User: What is the target?

Model: It is a DUF4847 domain-containing protein from Bacteroidaceae, possibly just one domain of it. All structures and binding effects discussed here are predicted by computer, not measured in a laboratory.

User: Here is the target sequence: MMKYKLFALLAAILLLAGCNNEDDVLEIFTGKTWKLTYIAAENSHEQYNFWSNDKESEQSFSALKQEGTFIVTFEGTNLNNAVGGTFNAKGINATIDGEWNANGGSHEMSTAKTHVSISERDKLAQAFVTGLQNAIRYGGDDSNLYIYYEDKDGTVKRMNFKAQ

And the starting minibinder: MNKTVRVKLSNLNDEQMDKSDNYLILLKIKKELGGKVDIKRNFYLDEEDNPFYFKADVKSEEALEELKKAVKKYYDVDVKEEDIEVLSED

Backbone model:
């Protein structure tokens, strides 16, 4: 068994930084643009293999490298026991908008009323849209955001974002 | 002989740490080496200590040496024996 101290340390840090407070949730989600870095299975540090061949993956990563792709912004206010509001995102060709809410204590989140402007053909972009539609919990700090989602295959995956 | 190896790339600068660039560079190396080396699509790590890892199937010691040369060409990193972990071999 390889002890992956980096992942365990990050999880411990996130728990400590996640003081159960609506202001902490707002500081994580709002005030910045989140750029996707990779999508992994829930327990993994590896980019999940969504692709059938190298041509498909090359197209995804070329698109991810471009500015203004695979980004999301959140706007919101404190609610009585949760933070919520609207989000706006861009994949490669699609814009995505909807509503979000998150709980500072449980680290649960959800999205609703999601509108997707066009179907994405790229597999990473499809996964990004699915992740925004099916978000179930989050982690992070003011520079890192992790959004866990239930994928169509019934497994949980994690979108990893870095603040721009 | 066929081995699956994990290769550690150390001392990458901030520009080289971009994950999309690294994946594209590794694809270029894979294409350059033809069928001698199969670099995997689903392995690399975020780094807190500034290392980056990838996995590859290599078909021979000659292919492994060619992989090291290609890494030196694109990353200016000398891959040493301690940077290579054999995960499996046939």
């Amino acid at each position: 068994m390889m002890k992956y101290k980096l992942f365990a340390l990050l999880a411990a840090i996130l728990l400590l930084a996640g003081c159960n407070n609506e202001d902490d949730v707002l500081e994580i989600f709002t005030g910045k643009t989140w750029k996707l870095t990779y999508i992994a299975a829930e327990n993994s540090h590896e980019q999940y293999n969504f692709w059938s061949n190298d041509k498909e993956s090359e197209q995804s990563f070329s698109a991810l490298k471009q500015e203004g792709t695979f980004i999301v912004t959140f706007e919101g206010t404190n609610l009585n026991n949760a933070v919520g509001g609207t989000f706006n995102a861009k994949g490669i060709n699609a814009t995505i908008d909807g509503e979000w809410n998150a709980n500072g204590g449980s680290h649960e989140m959800s999205t609703a009323k999601t509108h997707v402007s066009i179907s994405e053909r790229d597999k990473l972009a499809q996964a990004f849209v699915t992740g925004l539609q099916n978000a179930i919990r989050y982690g992070g700090d003011d520079s890192n955001l992790y959004i866990y989602y239930e994928d169509k295959d019934g497994t949980v995956k994690r979108m990893n974002f870095k603040a721009q | 002989m066929n081995k699956t190896v994990r290769v550690k790339l150390s001392n990458l600068n901030d520009e080289q740490m971009d994950k999309s660039d690294n994946y594209l560079i590794l694809l270029k190396i894979k294409k350059e080496l033809g069928g001698k080396v199969d670099i995997k699509r689903n392995f690399y790590l975020d780094e807190e200590d500034n290392p980056f890892y990838f996995k590859a199937d290599v078909k021979s010691e000659e292919a492994l040496e060619e992989l090291k040369k290609a890494v030196k060409k694109y990353y200016d990193v000398d891959v040493k024996e301690e940077d290579i972990e054999v995960l499996s071999e046939d």

Where is the site?

Model: It spans a target helical stretch bearing Asp54, Glu58, Phe61 and Lys65, loop residues from His45 to Asn53, and strand residues including Thr37, Tyr38 and Lys162.

User: Each step mutates the binder and is compared with the running best, initially the starting design. What about Arg6 to Glu, Lys30 to Ile and Glu48 to Gln?

Model: Predicted binding is greatly reduced, and no reliable pose emerges. Lys30, in the binder's second helix, forms a salt bridge with target Asp54 that isoleucine cannot make. That may contribute, as the other two positions have no steady contact to lose.

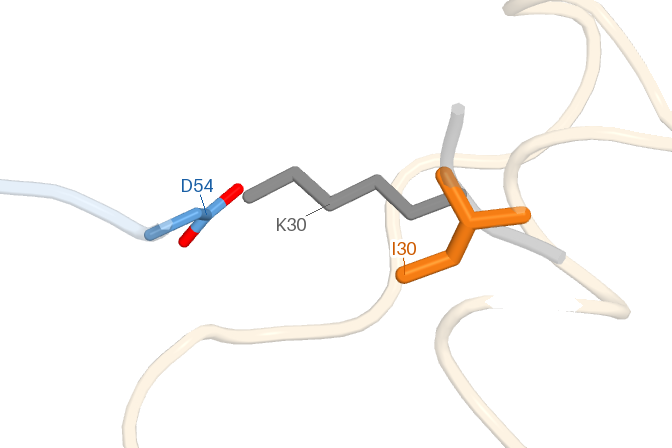
Lys30 to Ile near target Asp54, with the old side chain gray, the new one orange and target residues blue. The close-ups each come from a single predicted structure, whose polar contacts are dashed; the discussion ignores those that don't recur across predictions.

User: Lys30 to Arg and Arg41 to Lys?

Model: Predicted affinity decreases, and the placement becomes uncertain. Both original residues pair with target Asp54, and Arg41, in a loop, also hydrogen-bonds to target Asn49. The charges are preserved, so side-chain geometry probably matters.

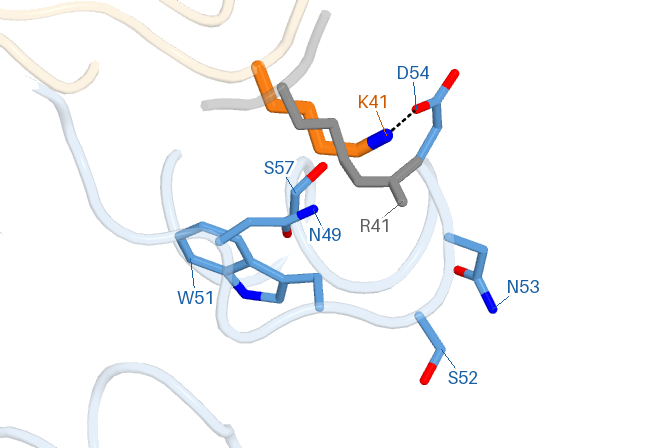
Arg41 to Lys beside target Asn49, Asn53 and Asp54.

User: Ser20 to Glu and Leu45 to Tyr?

Model: Predicted binding is essentially unchanged, so the starting design stays. In the first helix, Glu20 rests against target Leu64 and Lys65 as serine does. Tyr45, on a strand, meets target Tyr38 and trades leucine's packing against target His45 for a backbone hydrogen bond.

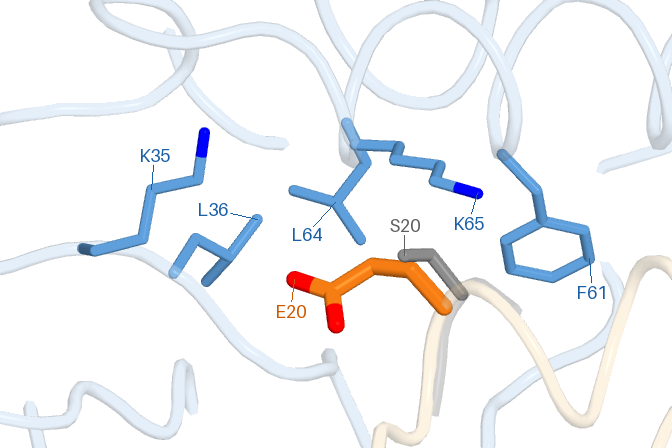
Ser20 to Glu near target Phe61, Leu64 and Lys65.

User: Asp21 to Ala, Leu24 to Glu and Val77 to Ala?

Model: This is a large predicted loss, with no dependable pose. Alanine cannot keep Asp21's salt bridge to target Lys65. Leu24 lies against target Phe61 and Glu58, where glutamate would plausibly suffer from both burial and repulsion. Val77 has no steady contact.

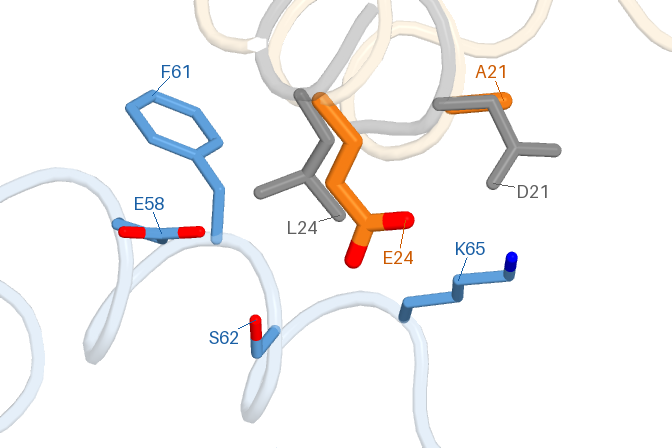
Leu24 to Glu and Asp21 to Ala, overlaid on the earlier pose near target Glu58, Phe61 and Lys65.

User: Asn11 to Gly, Asp21 to Arg and Pro51 to Thr?

Model: The variant comes out far ahead in the prediction and becomes the running best. Arg21 only grazes target Lys65, so that salt bridge is dispensable, and positions 11 and 51 stay off the interface. Elsewhere, binder Phe43 meets target Gln47, binder Glu47 pairs with target Lys162, and Arg41 moves its hydrogen bond from target Asn49 to the Trp51 backbone. These shifts may explain the gain, but no single mutation can be credited.

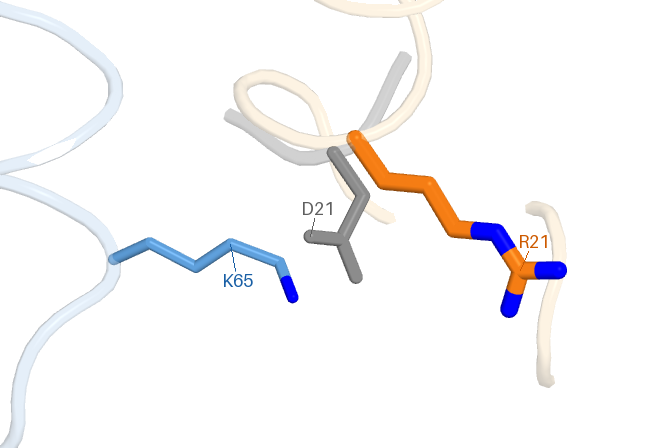
Asp21 to Arg beside target Lys65.

User: Ser20 to Asp and Lys55 to Arg?

Model: The pair is predicted to destabilize the complex strongly, leaving its arrangement unresolved. Ser20 hydrogen-bonds to the backbone of target Phe61, using a hydroxyl that aspartate lacks. Lys55, on a binder strand, pairs with target Glu46, and arginine may fit differently.

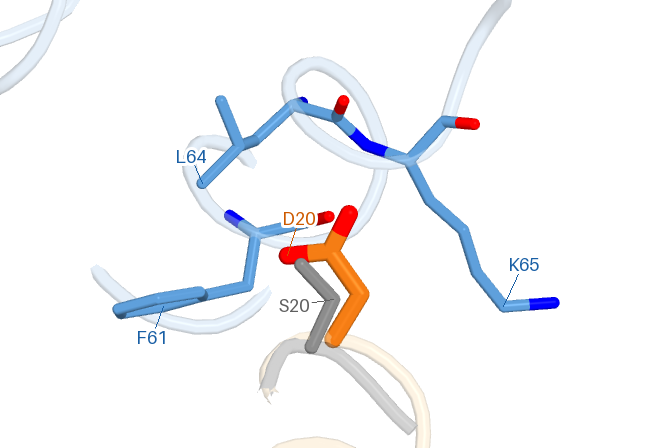
Ser20 to Asp, overlaid on the earlier pose near target Phe61, Leu64 and Lys65.

User: Asp57 to Glu and Val71 to Ile?

Model: Predicted affinity increases, and both carry forward. Neither position, one on a strand and one in the third helix, steadily touches the target before or after. Arg41 even loses its hydrogen bond to target Trp51, so the contacts do not explain this gain.

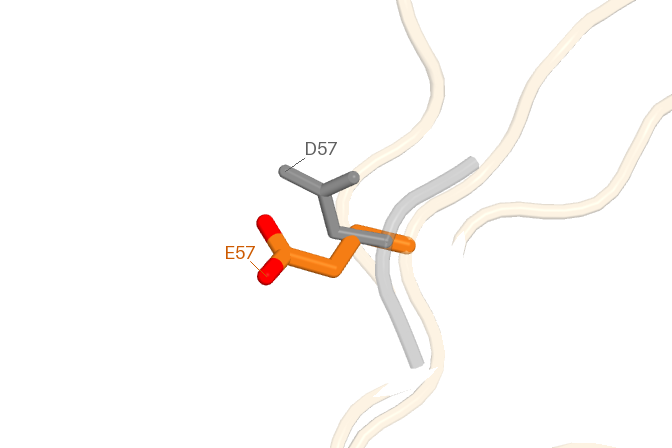
Asp57 to Glu, with no target residue close enough to draw.

User: Ser20 to Gln, Arg41 to Asn and Phe43 to Met?

Model: This falls far behind in the prediction. The binder adopts another pose, with Asn41 against target Ile136 and the other two barely in contact. Gone are Arg41's salt bridge to target Asp54 and Phe43's contacts with target Gln47 and Phe61, suggesting that this loop anchors the binder.

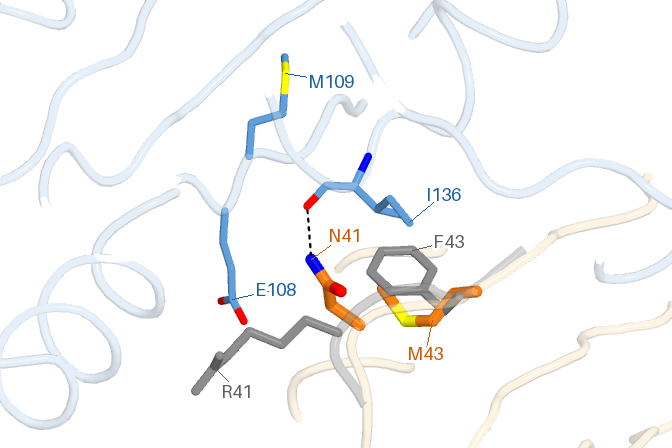
Arg41 to Asn and Phe43 to Met, with the old binder overlaid on the new pose near target Glu108, Met109 and Ile136.

User: Ser20 to Glu together with Lys30 to Ile?

Model: Predicted affinity decreases sharply, and the binder finds no clear position. Glu20 is tolerated earlier, though in another background, whereas Ile30 again accompanies a large loss. Suspicion therefore falls on removing the salt bridge to target Asp54.

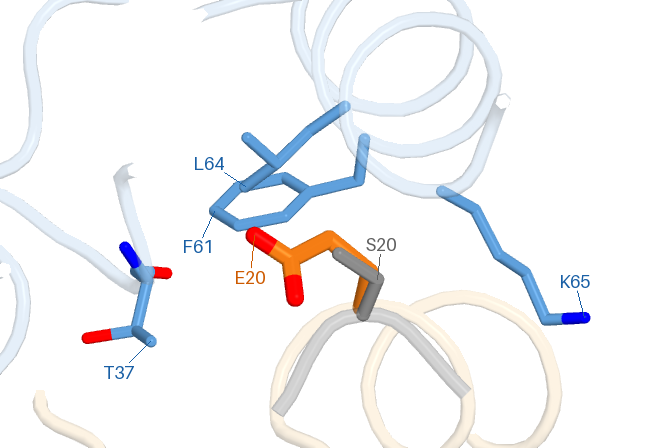
Ser20 to Glu, overlaid on the earlier pose near target Thr37, Phe61 and Lys65.

User: Lys19 to His, Lys30 to Arg and Arg41 to Lys?

Model: Predicted binding is much reduced. Both salt bridges to target Asp54 survive, but Lys41 lacks arginine's contacts with target Trp51 and Asn53, and His19 keeps target Tyr38 while losing Thr37. Arginine's broad, flat tip may supply packing that lysine cannot.

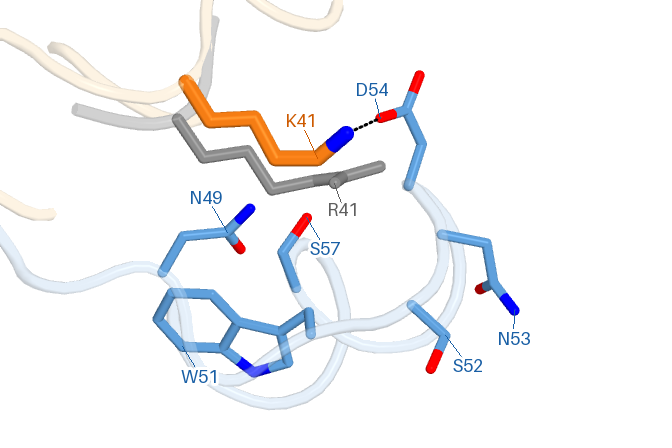
Arg41 to Lys near target Trp51, Asn53 and Asp54.

User: Lys19 to Asn, Ser20 to Gly and Phe43 to Leu?

Model: These bring a large predicted loss. Asn19 and Gly20 only brush the surface around target Thr37, Tyr38 and Phe61. Leu43 keeps the backbone hydrogen bond to target Gln47 but no longer nestles against that residue. The smaller side chains probably fill the interface less well.

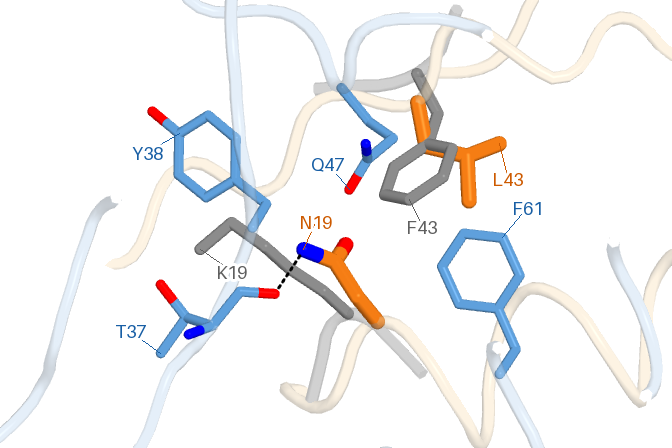
Phe43 to Leu and Lys19 to Asn among target Thr37, Tyr38, Gln47 and Phe61.

User: Ser20 to Pro, Arg41 to Tyr and Glu47 to Ile?

Model: The set is predicted to destabilize the complex greatly, and no trustworthy pose remains. It removes the charges that pair with target Asp54 and Lys162, and proline may distort the first helix. Any of these could be responsible.

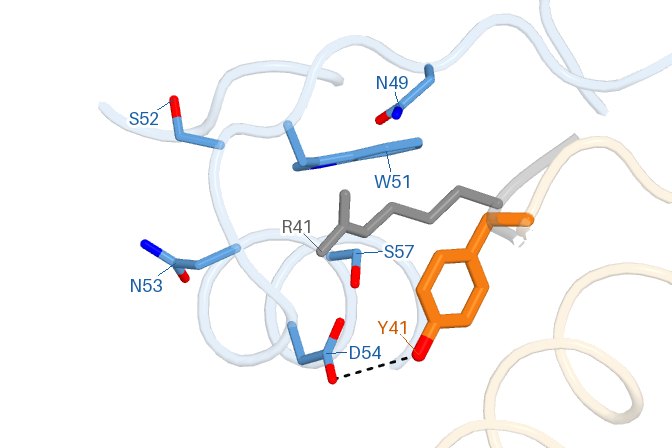
Arg41 to Tyr near target Asn49, Trp51 and Asp54.

User: Ser20 to Ala and Lys73 to Glu?

Model: Predicted binding is greatly improved, giving a new running best. Ala20 gives up serine's contacts with target Phe61 and Lys65, while position 73 stays off the interface. Binder Asn22 now meets Lys65, and Tyr23 hydrogen-bonds to the backbone of target Thr37. This resettling may outweigh a few lost contacts and Arg21's approach to the like-charged target Lys162.

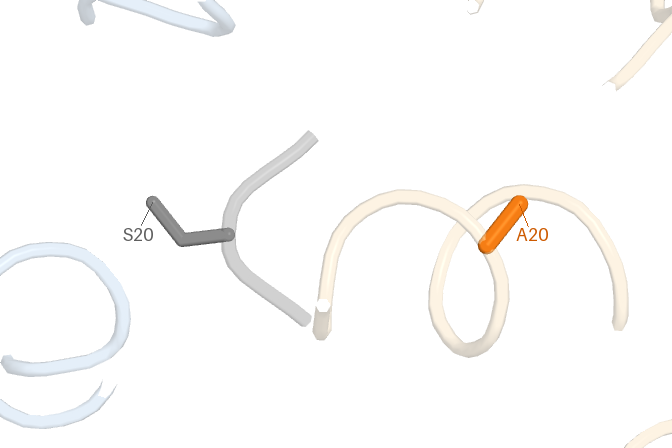
Ser20 to Ala, with the old binder overlaid on the new pose and no target residue close enough to draw.

User: Leu27 to Asn and Asn42 to His?

Model: Predicted affinity drops steeply, and the pose is uncertain. Leu27 lies along target Asp54 and Glu58, while Asn42 hydrogen-bonds to target Glu46. Polar asparagine may replace leucine's packing poorly, and histidine may miss that bond.

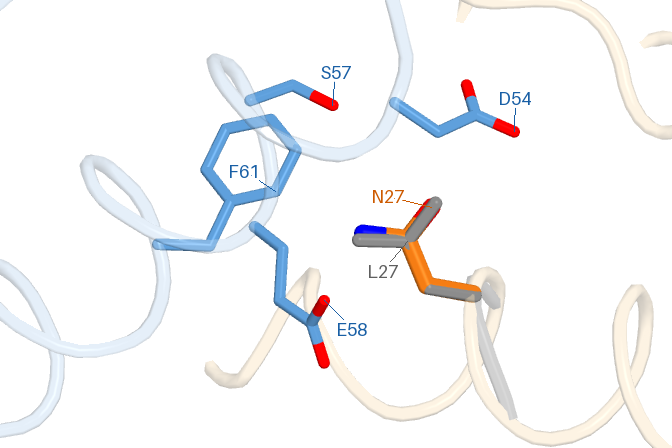
Leu27 to Asn, overlaid on the earlier pose near target Asp54, Glu58 and Phe61.

User: Arg6 to Glu, Arg21 to His and Leu24 to Val?

Model: Predicted binding is about the same, and the running best stands. His21 leaves target Lys162 for Thr37, but Glu6 sits near the like-charged target Glu46. Val24 keeps target Phe61 and Ser62 while losing Glu58, and Leu45 loses target Tyr38. These effects may cancel.

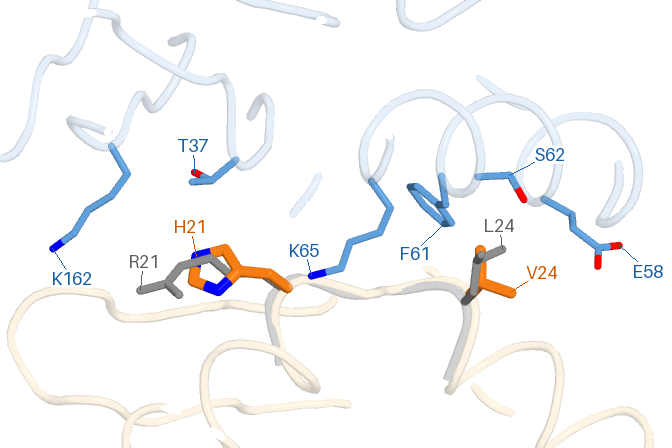
Leu24 to Val and Arg21 to His near target Thr37, Phe61 and Lys162.

User: Tyr23 to Phe and Arg41 to Asn?

Model: The pair comes out behind in the prediction. Phe23 keeps its packing and adds target Tyr38, but loses the hydrogen bond to target Thr37. Asn41 bonds to target Asn49, giving up Trp51, Asn53 and the Asp54 salt bridge. The new contacts apparently do not compensate.

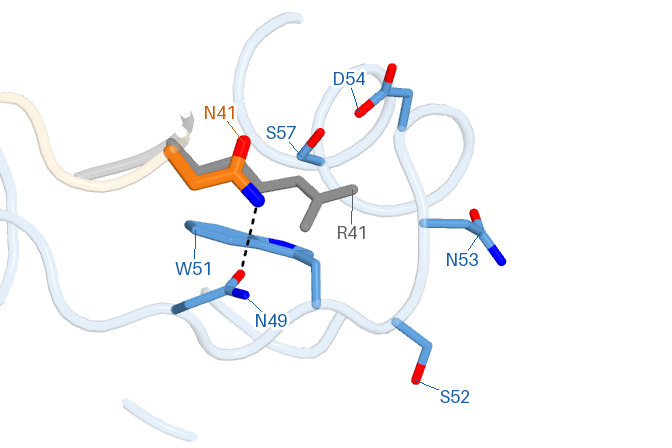
Arg41 to Asn near target Asn49, Trp51 and Asp54.

User: Lys31 to Phe, Leu45 to Met and Lys55 to Leu?

Model: The result is a large predicted loss, without a well-defined pose. Leu55 cannot form the salt bridge to target Glu46, and flexible methionine may fit target Thr37 and Tyr38 less snugly than Leu45. Lys31 only skims target Glu58. The causes cannot be separated.

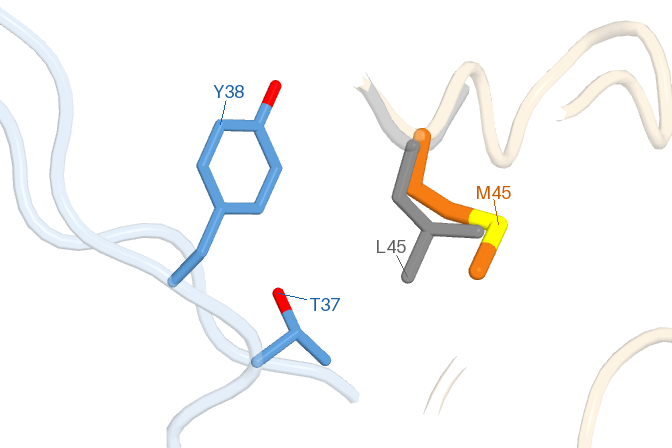
Leu45 to Met, overlaid on the earlier pose beside target Thr37 and Tyr38.

User: Which design is best overall?

Model: The one combining Asn11 to Gly, Ser20 to Ala, Asp21 to Arg, Pro51 to Thr, Asp57 to Glu, Val71 to Ile and Lys73 to Glu. It is far ahead of the start in predicted binding, with a confidently modelled interface.

Its sequence is: MNKTVRVKLSGLNDEQMDKARNYLILLKIKKELGGKVDIKRNFYLDEEDNTFYFKAEVKSEEALEELKKAIKEYYDVDVKEEDIEVLSED

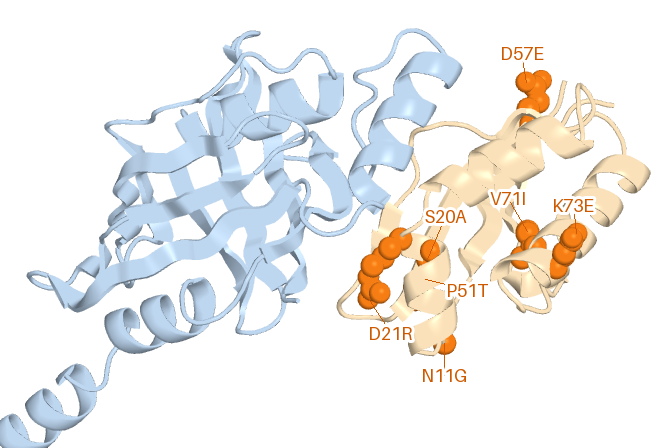
The final complex, target pale blue and binder pale orange, with side chains that differ from the start as orange spheres.

User: What does this target want from a binder?

Model: The predictions favor positive side chains facing the target's acids: Lys30 and Arg41 at Asp54, and Lys55 at Glu46. Binder Glu47 complements target Lys162, and Asn42 hydrogen-bonds to target Glu46.

They also favor hydrophobic packing, with binder Tyr23, Leu24 and Phe43 around target Phe61, Leu27 along the target helix, and Leu45 against target Thr37 and Tyr38. Alanine suits binder position 20, and position 21 needs no salt bridge.

Since every step combines mutations, the cautions are inferences. The predictions argue against replacing Lys30, Arg41 or Lys55, even with the same charge, against shrinking Phe43, and against polar or charged side chains at binder positions 24 and 27.